A binder for this site on bacterial S-adenosylmethionine decarboxylase proenzyme has to cover a chemically mixed surface. Its β-strands expose aliphatic and aromatic side chains among histidines, serines and charged groups, with loops at the margins, so burying the nonpolar patches risks stranding the polar groups between them. The starting design, a 94-residue minibinder, met this surface mainly with two helices. All structures and outcomes described here were computed, and none was measured.

Target sequence: MAQIELQTIQRPQECSYLGRHILAEFYGCNSNILNNMELIEEMMVDAAVECGATVVEKSFHMFSPYGVSGVVIISESHLAIHTWPELGYAAVDLFTCGETCDPKVAYEYLKKQFNAISTSYSELKRGLMNAENGEVLIKPFEIKEQQ

Starting binder sequence: GHGRFPPSPEELEAELESLRDFVLVFARAAEENPSELFAQSLLPFFSTFVSSQPELFEAFLEYFGLDEDYFEAIANRDLEAFLEFLDEIRELRS

Modelled complex:
């Protein structure tokens, strides 16, 4: 006798989200570190483990003559990096779902591992869910943190 | 930001084959996690790659016989084009 209208479920002002997406910038990094694909892979995998994730797959690519791009796939989530060793700059993309993986932990780990002079980041909450008009809605993220 | 023209045709071909293997990981991940949210999370990363390596990506599309319009579509974060591109990548044969 279940009565179901999943699309008609109205929830009181409960705001939740499906994922967290950190976009991080690392400036003044050691260019030899940023151009070392094996080390970048190790650091990114270790960042995933530090934040509580299980690595499903990974792939890293070295561009000639400089630069590494790579991704670590974790269940329904990913950590990714592009490096510009010639500029001392790395862009890191940390997207996680679920409660067992905290992308801020991965960011702090990488912050410690890179020889960066400065860093910044923004966090987006993705898949915001709010029940209105009897339906579950996904809203844009609500708060952006600034450095 | 890594920007160089490859120095020889043989080196370019090797890089394009290696890049296909790299991109294939994204295609498999999207297939195993078919949610729109997951694909949307990968798209900015891939858009950045495409925009930072335009000559390489254009060569990639040509070498594998893929629609050249994928470059602009992915650079502009077109999710449907990105998913279609990943589907085609999975169908490529080595």
């Amino acid at each position: 006798m279940a009565q179901i209208e999943l699309q008609t479920i109205q929830r009181p002002q409960e705001c939740s989200y499906l994922g967290r997406h950190i976009l991080a910038e690392f400036y003044g990094c050691n260019s030899n570190i940023l151009n070392n694909m094996e080390l970048i892979e190790e650091m990114m995998v270790d960042a995933a483990v530090e934040c509580g994730a299980t690595v499903v797959e990974k792939s890293f690519h070295m561009f000639s003559p400089y630069g590494v791009s790579g991704v670590v796939i974790i269940s329904e989530s990913h950590l990714a990096i592009h490096t510009w060793p010639e500029l001392g700059y790395a862009a890191v993309d940390l997207f996680t779902c679920g409660e067992t993986c905290d992308p801020k932990v991965a960011y702090e780990y990488l912050k410690k591992q890179f020889n960066a002079i400065s860093t910044s980041y923004s966090e987006l909450k993705r898949g915001l869910m709010n029940a209105e008009n009897g339906e579950v809605l996904i809203k844009p993220f609500e708060i952006k943190e600034q450095q | 930001g890594h920007g160089r023209f490859p120095p020889s045709p043989e080196e370019l071909e090797a890089e394009l084959e290696s890049l296909r293997d790299f991109v294939l990981v994204f295609a498999r991940a999207a297939e195993e996690n078919p949610s729109e949210l997951f694909a949307q999370s990968l798209l900015p990363f891939f858009s950045t790659f495409v925009s930072s390596q335009p000559e390489l990506f254009e060569a990639f599309l040509e070498y594998f016989g893929l629609d050249e319009d994928y470059f602009e579509a992915i650079a502009n974060r077109d999710l449907e084009a990105f998913l279609e591109f990943l589907d085609e990548i999975r169908e490529l044969r080595s």

Each design was made by substituting residues in the parent sequence, the best binder up to that point, and was compared with that parent.

The first design combined E15D, F22I and L37D. In the binder's first helix, E15 only grazed target H61, F63 and S64, while F22 lay across S59, F60, H61, S69 and G70. In the second helix, L37 touched target L18, F95 and R126. Computed binding went up sharply, and this became the parent sequence. D15 met F63 and hydrogen-bonded to the side chain and backbone of S64, I22 settled against H61, F63 and S69, and D37 formed a salt bridge with R126. Binder S18 and L19 also reached F63, although binder Q40 and S41 lost their hydrogen bonds to R126 and H78. A closer fit around the F63 loop and a counter-charge for the arginine probably both helped, but their shares could not be separated.

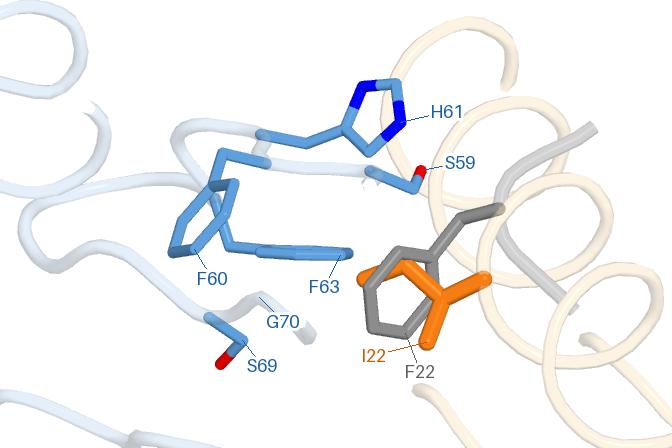
F22I beside target S59, H61, F63 and S69, with the old side chain in gray, the new one in orange and target residues in blue. Throughout, dashed lines are the polar contacts of just the one model drawn; a bond that most other predictions lack is treated as absent in the text.

S41Q and F45D both altered the second helix. S41 rested against target F95, while F45 covered S69, A80 and H82 and used its backbone to hydrogen-bond to H82 and D93. Computed binding went down steeply, and no reliable bound arrangement emerged. Aspartate would remove a broad ring and bring negative charge near target D93, while glutamine may have been too long for the space beside F95.

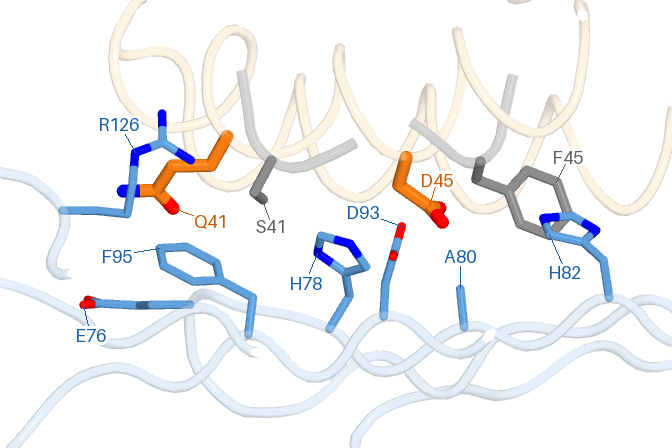
F45D and S41Q near target H78, A80, H82, D93 and F95.

The next design paired I22F with F26L in the first helix, where I22 contacted target H61, F63 and S69, and F26 contacted V71. The result was a large fall in computed binding. The restored F22 lay against S59, H61 and G70 rather than F63, and L26 still reached V71. Binder S18, D21 and V25 lost their respective contacts with F63, H61 and V71, suggesting that the changed side-chain volumes had reseated the helix less snugly.

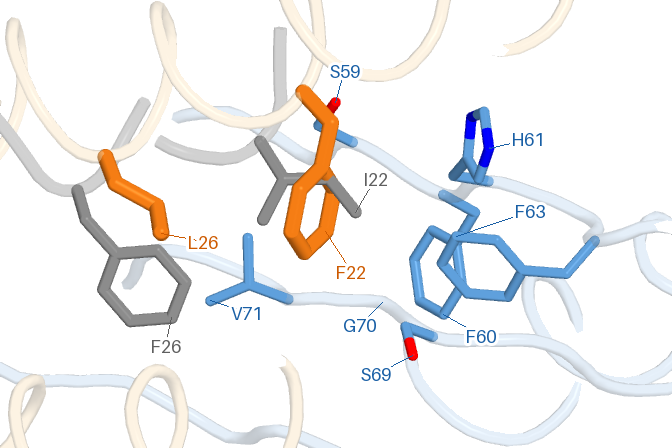
I22F and F26L with target S59, H61, F63, G70 and V71.

D37E and F38S changed the aspartate paired with target R126 and its neighbor, a ring lying against E76, S77 and F95. Computed binding dropped far below the parent's, and the binder could not be placed with confidence. Serine offers little of phenylalanine's nonpolar surface, and glutamate, despite keeping the charge, may have held it at an unsuitable distance.

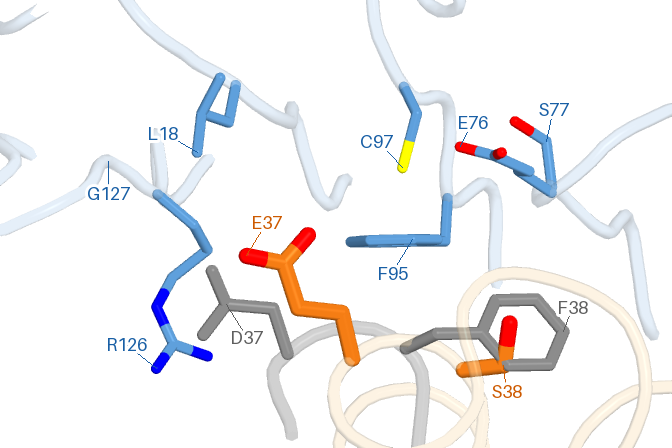
D37E and F38S, overlaid on the parent's pose, near target E76, S77, F95 and R126.

In the first helix, E11D shortened a residue that only brushed target S64, and V25F enlarged one nestled among E57, S59, V71 and I73. Here computed binding went down heavily, leaving the binding mode uncertain. Crowding at position 25 seemed the likelier cause, since a phenyl ring needs much more room than valine.

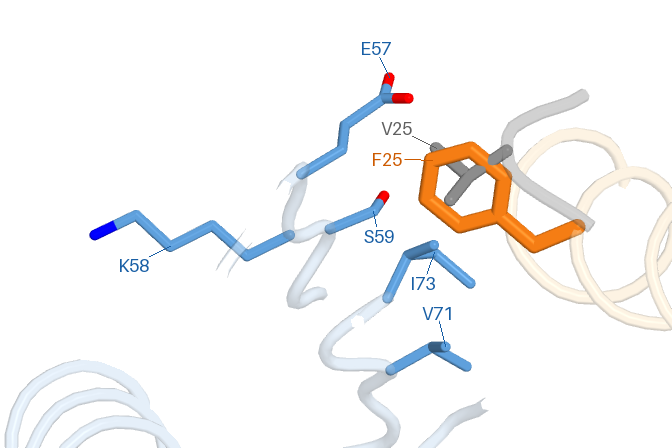
V25F among target E57, S59, V71 and I73.

L19R was tested with F45Q, replacing the leucine against target F63 and the ring over S69, A80 and H82. Computed binding fell markedly, and the model offered no dependable complex. Both substitutions put flexible, polar side chains where nonpolar ones had been, which probably made these patches less favorable to bury.

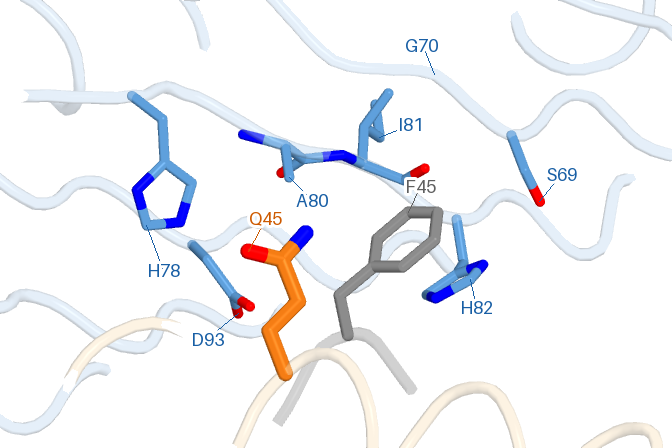
F45Q, overlaid on the parent's pose, near target S69, A80, H82 and D93.

S18G, I22Y and F26W were introduced together along the first helix. S18 hydrogen-bonded to target H61 and touched F63, I22 met H61, F63 and S69, and F26 lay against V71. Computed binding went down by a wide margin, with no well-defined placement. The two larger aromatics may have held the helix away from the sheet, although the lost serine hydroxyl could also have contributed.

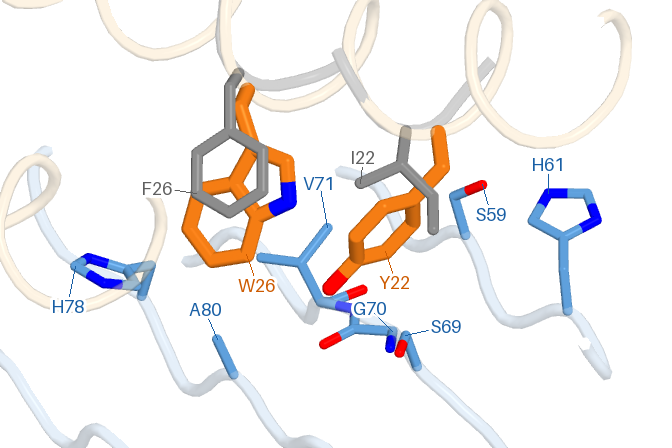
I22Y and F26W, overlaid on the parent's pose, near target S59, H61, S69 and V71.

L19Y and F38L added a ring to one helix and removed one from the other. L19 had contacted target F63, and F38 had spanned E76, S77 and F95. A steep decline in computed binding followed, and the complex was too uncertain to interpret. Tyrosine may have crowded F63, or leucine may have covered too little of the patch beside F95.

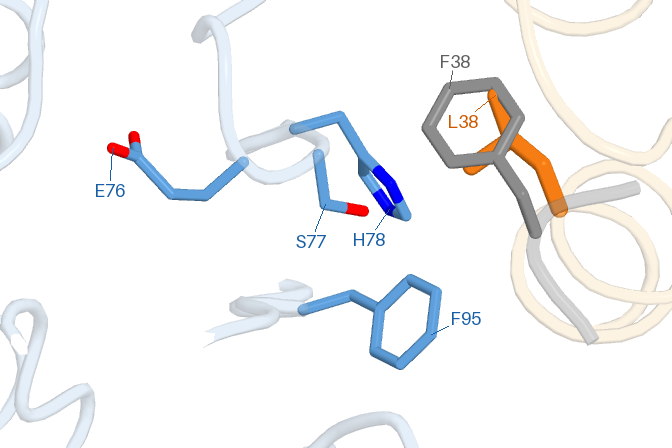
F38L near target E76, S77, H78 and F95.

A14R and F45W enlarged a side chain on each helix. A14 had no consistent partner on the target, whereas F45 occupied the patch formed by S69, A80 and H82. Computed binding went up, and the design became the new parent. R14 reached target H61. W45 kept the phenylalanine's contacts and added hydrogen bonds to H82 and to the backbone of G70 and I81. Binder D15 gained a hydrogen bond to H61, while I22 traded H61 for S59. An indole offers both a wide face and a hydrogen-bond donor, which plausibly suited this partly polar patch, though R14 may have shared in the gain.

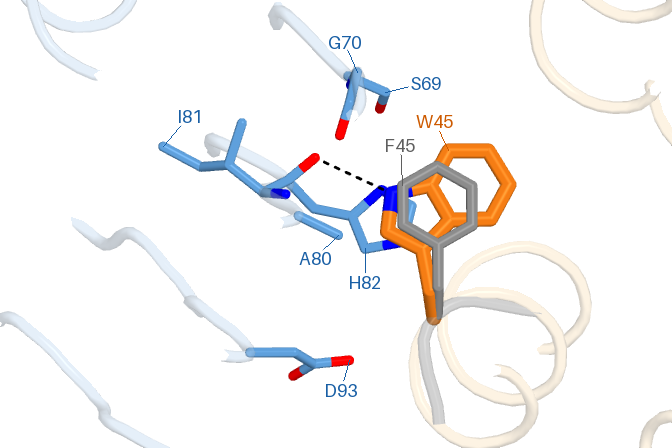
F45W with target S69, G70, A80, I81 and H82.

R14Y and D15F then replaced the arginine beside target H61 and the aspartate that touched F63 and hydrogen-bonded to H61 and S64. Computed binding went down substantially, and no trustworthy arrangement was found. Phenylalanine cannot reproduce the aspartate's hydrogen bonds, so the helix probably lost its polar attachment to this loop.

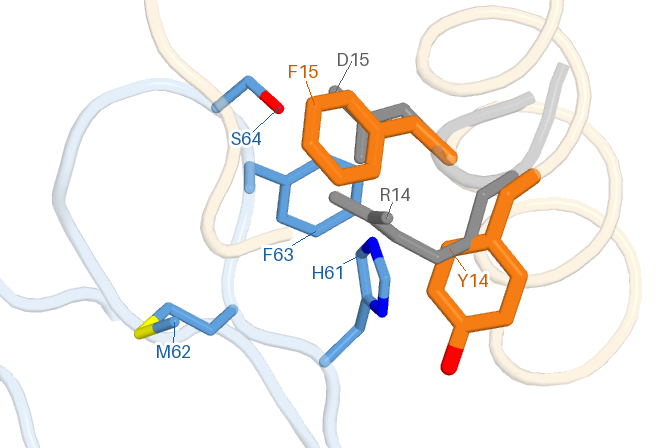
D15F and R14Y, overlaid on the parent's pose, near target H61, F63 and S64.

D37E was next combined with F38L, again changing the salt bridge to target R126 and the ring against E76, S77 and F95. Computed binding fell a long way. E37 made no persistent contact with the target, L38 retained only S77, and binder W45 lost its contact with S69 and its hydrogen bond to G70. Conserving charge and nonpolar character was apparently not enough, suggesting that this end of the helix depended on side-chain length and shape.

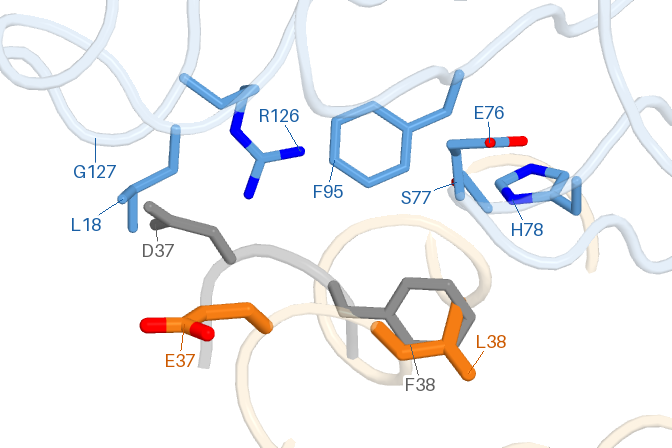
F38L and D37E near target E76, S77, F95 and R126.

E11L and V25D altered the glutamate at the fringe of target S64 and the valine against E57, V71 and I73. The pair sent computed binding sharply down and left the binder's position unresolved. Aspartate would place a charge against nonpolar side chains and close to the like-charged E57. Taken with V25F, this suggested a need for a small nonpolar residue, although both designs also changed position 11.

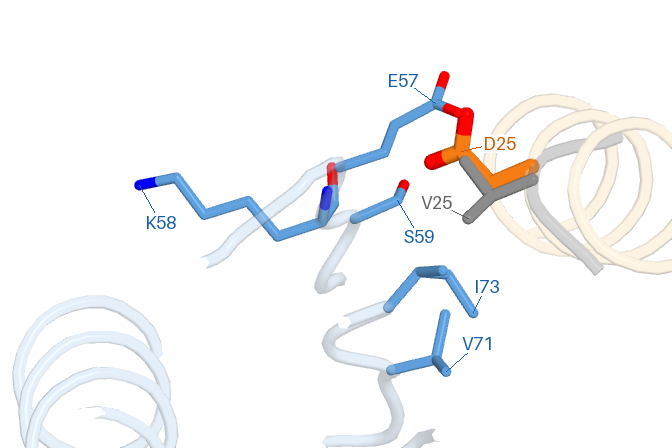
V25D, overlaid on the parent's pose, among target E57, S59, V71 and I73.

E11Q neutralized that same peripheral glutamate near target S64, while S41D added charge to the position against F95. Computed binding again went down greatly, without a credible model of the complex. Burying a carboxylate beside a phenyl ring would be costly, but a role for E11 could not be excluded, since every design that replaced it had fared poorly.

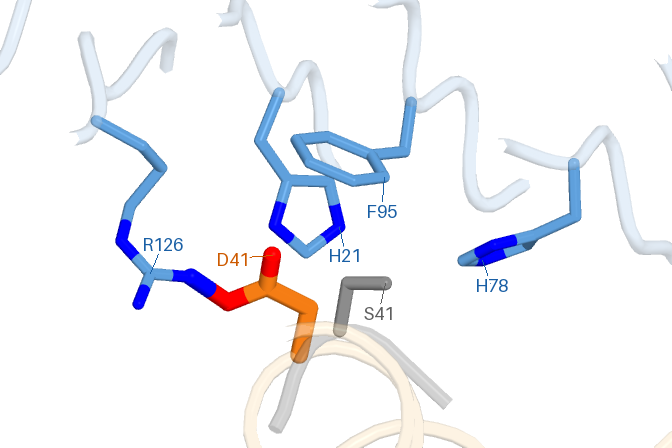
S41D near target H21, H78, F95 and R126.

S18G was paired with Q53R. S18 lay against target H61 and hydrogen-bonded to it, while Q53, in the loop after the second helix, only skimmed F63 and S64. Computed binding went up, and both substitutions were carried forward. G18 kept just a faint contact with H61, but R53 lay along F63 and hydrogen-bonded to the backbone of S64 and Y66. Binder E11 drew closer to S64, while W45 lost its hydrogen bond to G70. Arginine's reach and its ability to donate to backbone carbonyls offered the likeliest explanation. The result also suggested that glycine had not been the main liability in the earlier design with I22Y and F26W.

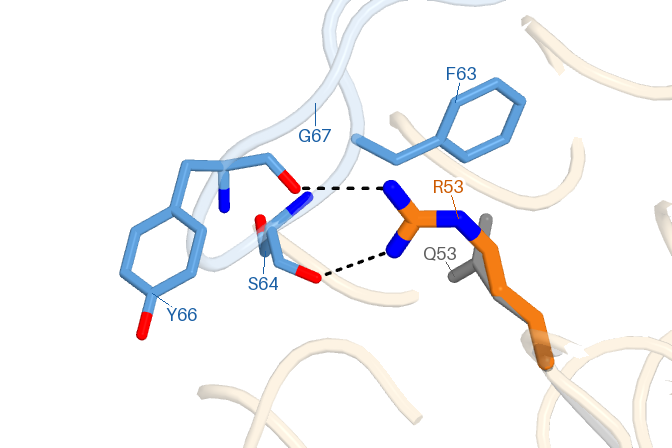
Q53R with target F63, S64, Y66 and G67.

F38Y and P44R both lay in the second helix, where F38 contacted target E76, S77 and F95, and P44 contacted target H21. Computed binding went down, though less drastically than in the earlier losses. Y38 kept S77 and F95 but exchanged E76 for H78, and R44 met target L23 instead of H21. Binder W45 gained contacts but lost its hydrogen bond to I81, and binder N33 parted from E76. Removing the proline may have altered the local shape of the helix.

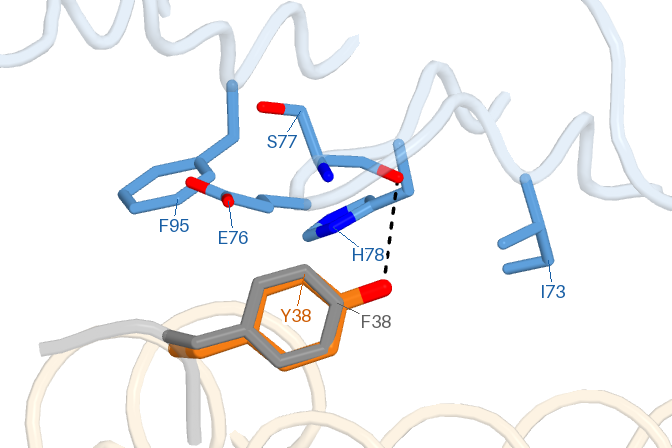
F38Y near target E76, S77, H78 and F95.

F38Y was also combined with L42I, changing the ring against target E76, S77 and F95 and the leucine against H78. Computed binding stayed about level, and the parent was retained. Both new residues kept their predecessors' partners, although binder W45 lost its backbone hydrogen bond to D93. Position 38 thus seemed to tolerate either ring, pointing to P44R as the more probable cause of the preceding decline.

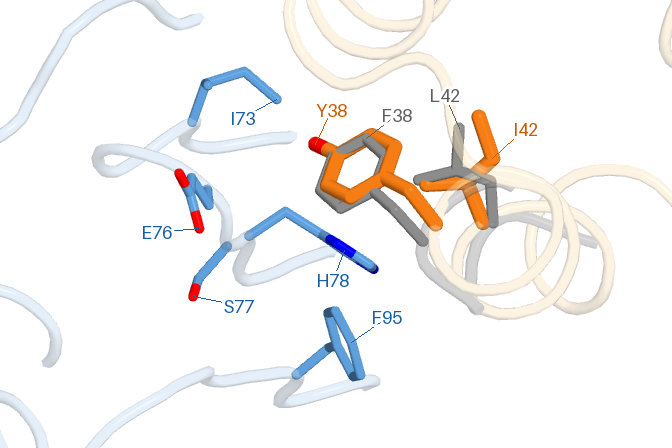
F38Y and L42I near target E76, S77, H78 and F95.

The best design overall carried A14R, E15D, S18G, F22I, L37D, F45W and Q53R. Its computed binding was far above that of the starting design, and its interface was predicted with confidence.

Final binder sequence: GHGRFPPSPEELERDLEGLRDIVLVFARAAEENPSEDFAQSLLPWFSTFVSSRPELFEAFLEYFGLDEDYFEAIANRDLEAFLEFLDEIRELRS

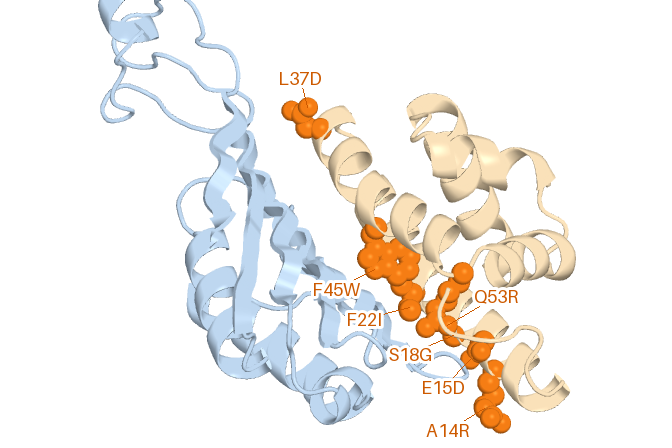
The final complex, with the target in pale blue, the binder in pale orange and the side chains that differ from the start as orange spheres.

Although substitutions were always tested in groups, the predictions favored a consistent pattern of nonpolar contacts over the strands and polar attachments at the edges. The central contacts came from compact binder residues I22 and V25, with F26, over target S59, V71 and I73, from a phenylalanine or tyrosine at position 38 against S77 and F95, and from W45 over A80 and H82. Small, uncharged S41 sat beside F95, P44 met target H21, and leucine or isoleucine served at position 42 against H78. At the edges, the favored binder placed L19 against target F63, secured the surrounding segment with R14, D15 and R53, and paired R28 with E57 and D37 with R126. The predictions disfavored designs that put bulky rings at positions 19, 22 or 25, buried carboxylates at 25, 41 or 45, removed the ring at 26, 38 or 45, replaced D15 with a nonpolar group, or lengthened D37 to glutamate.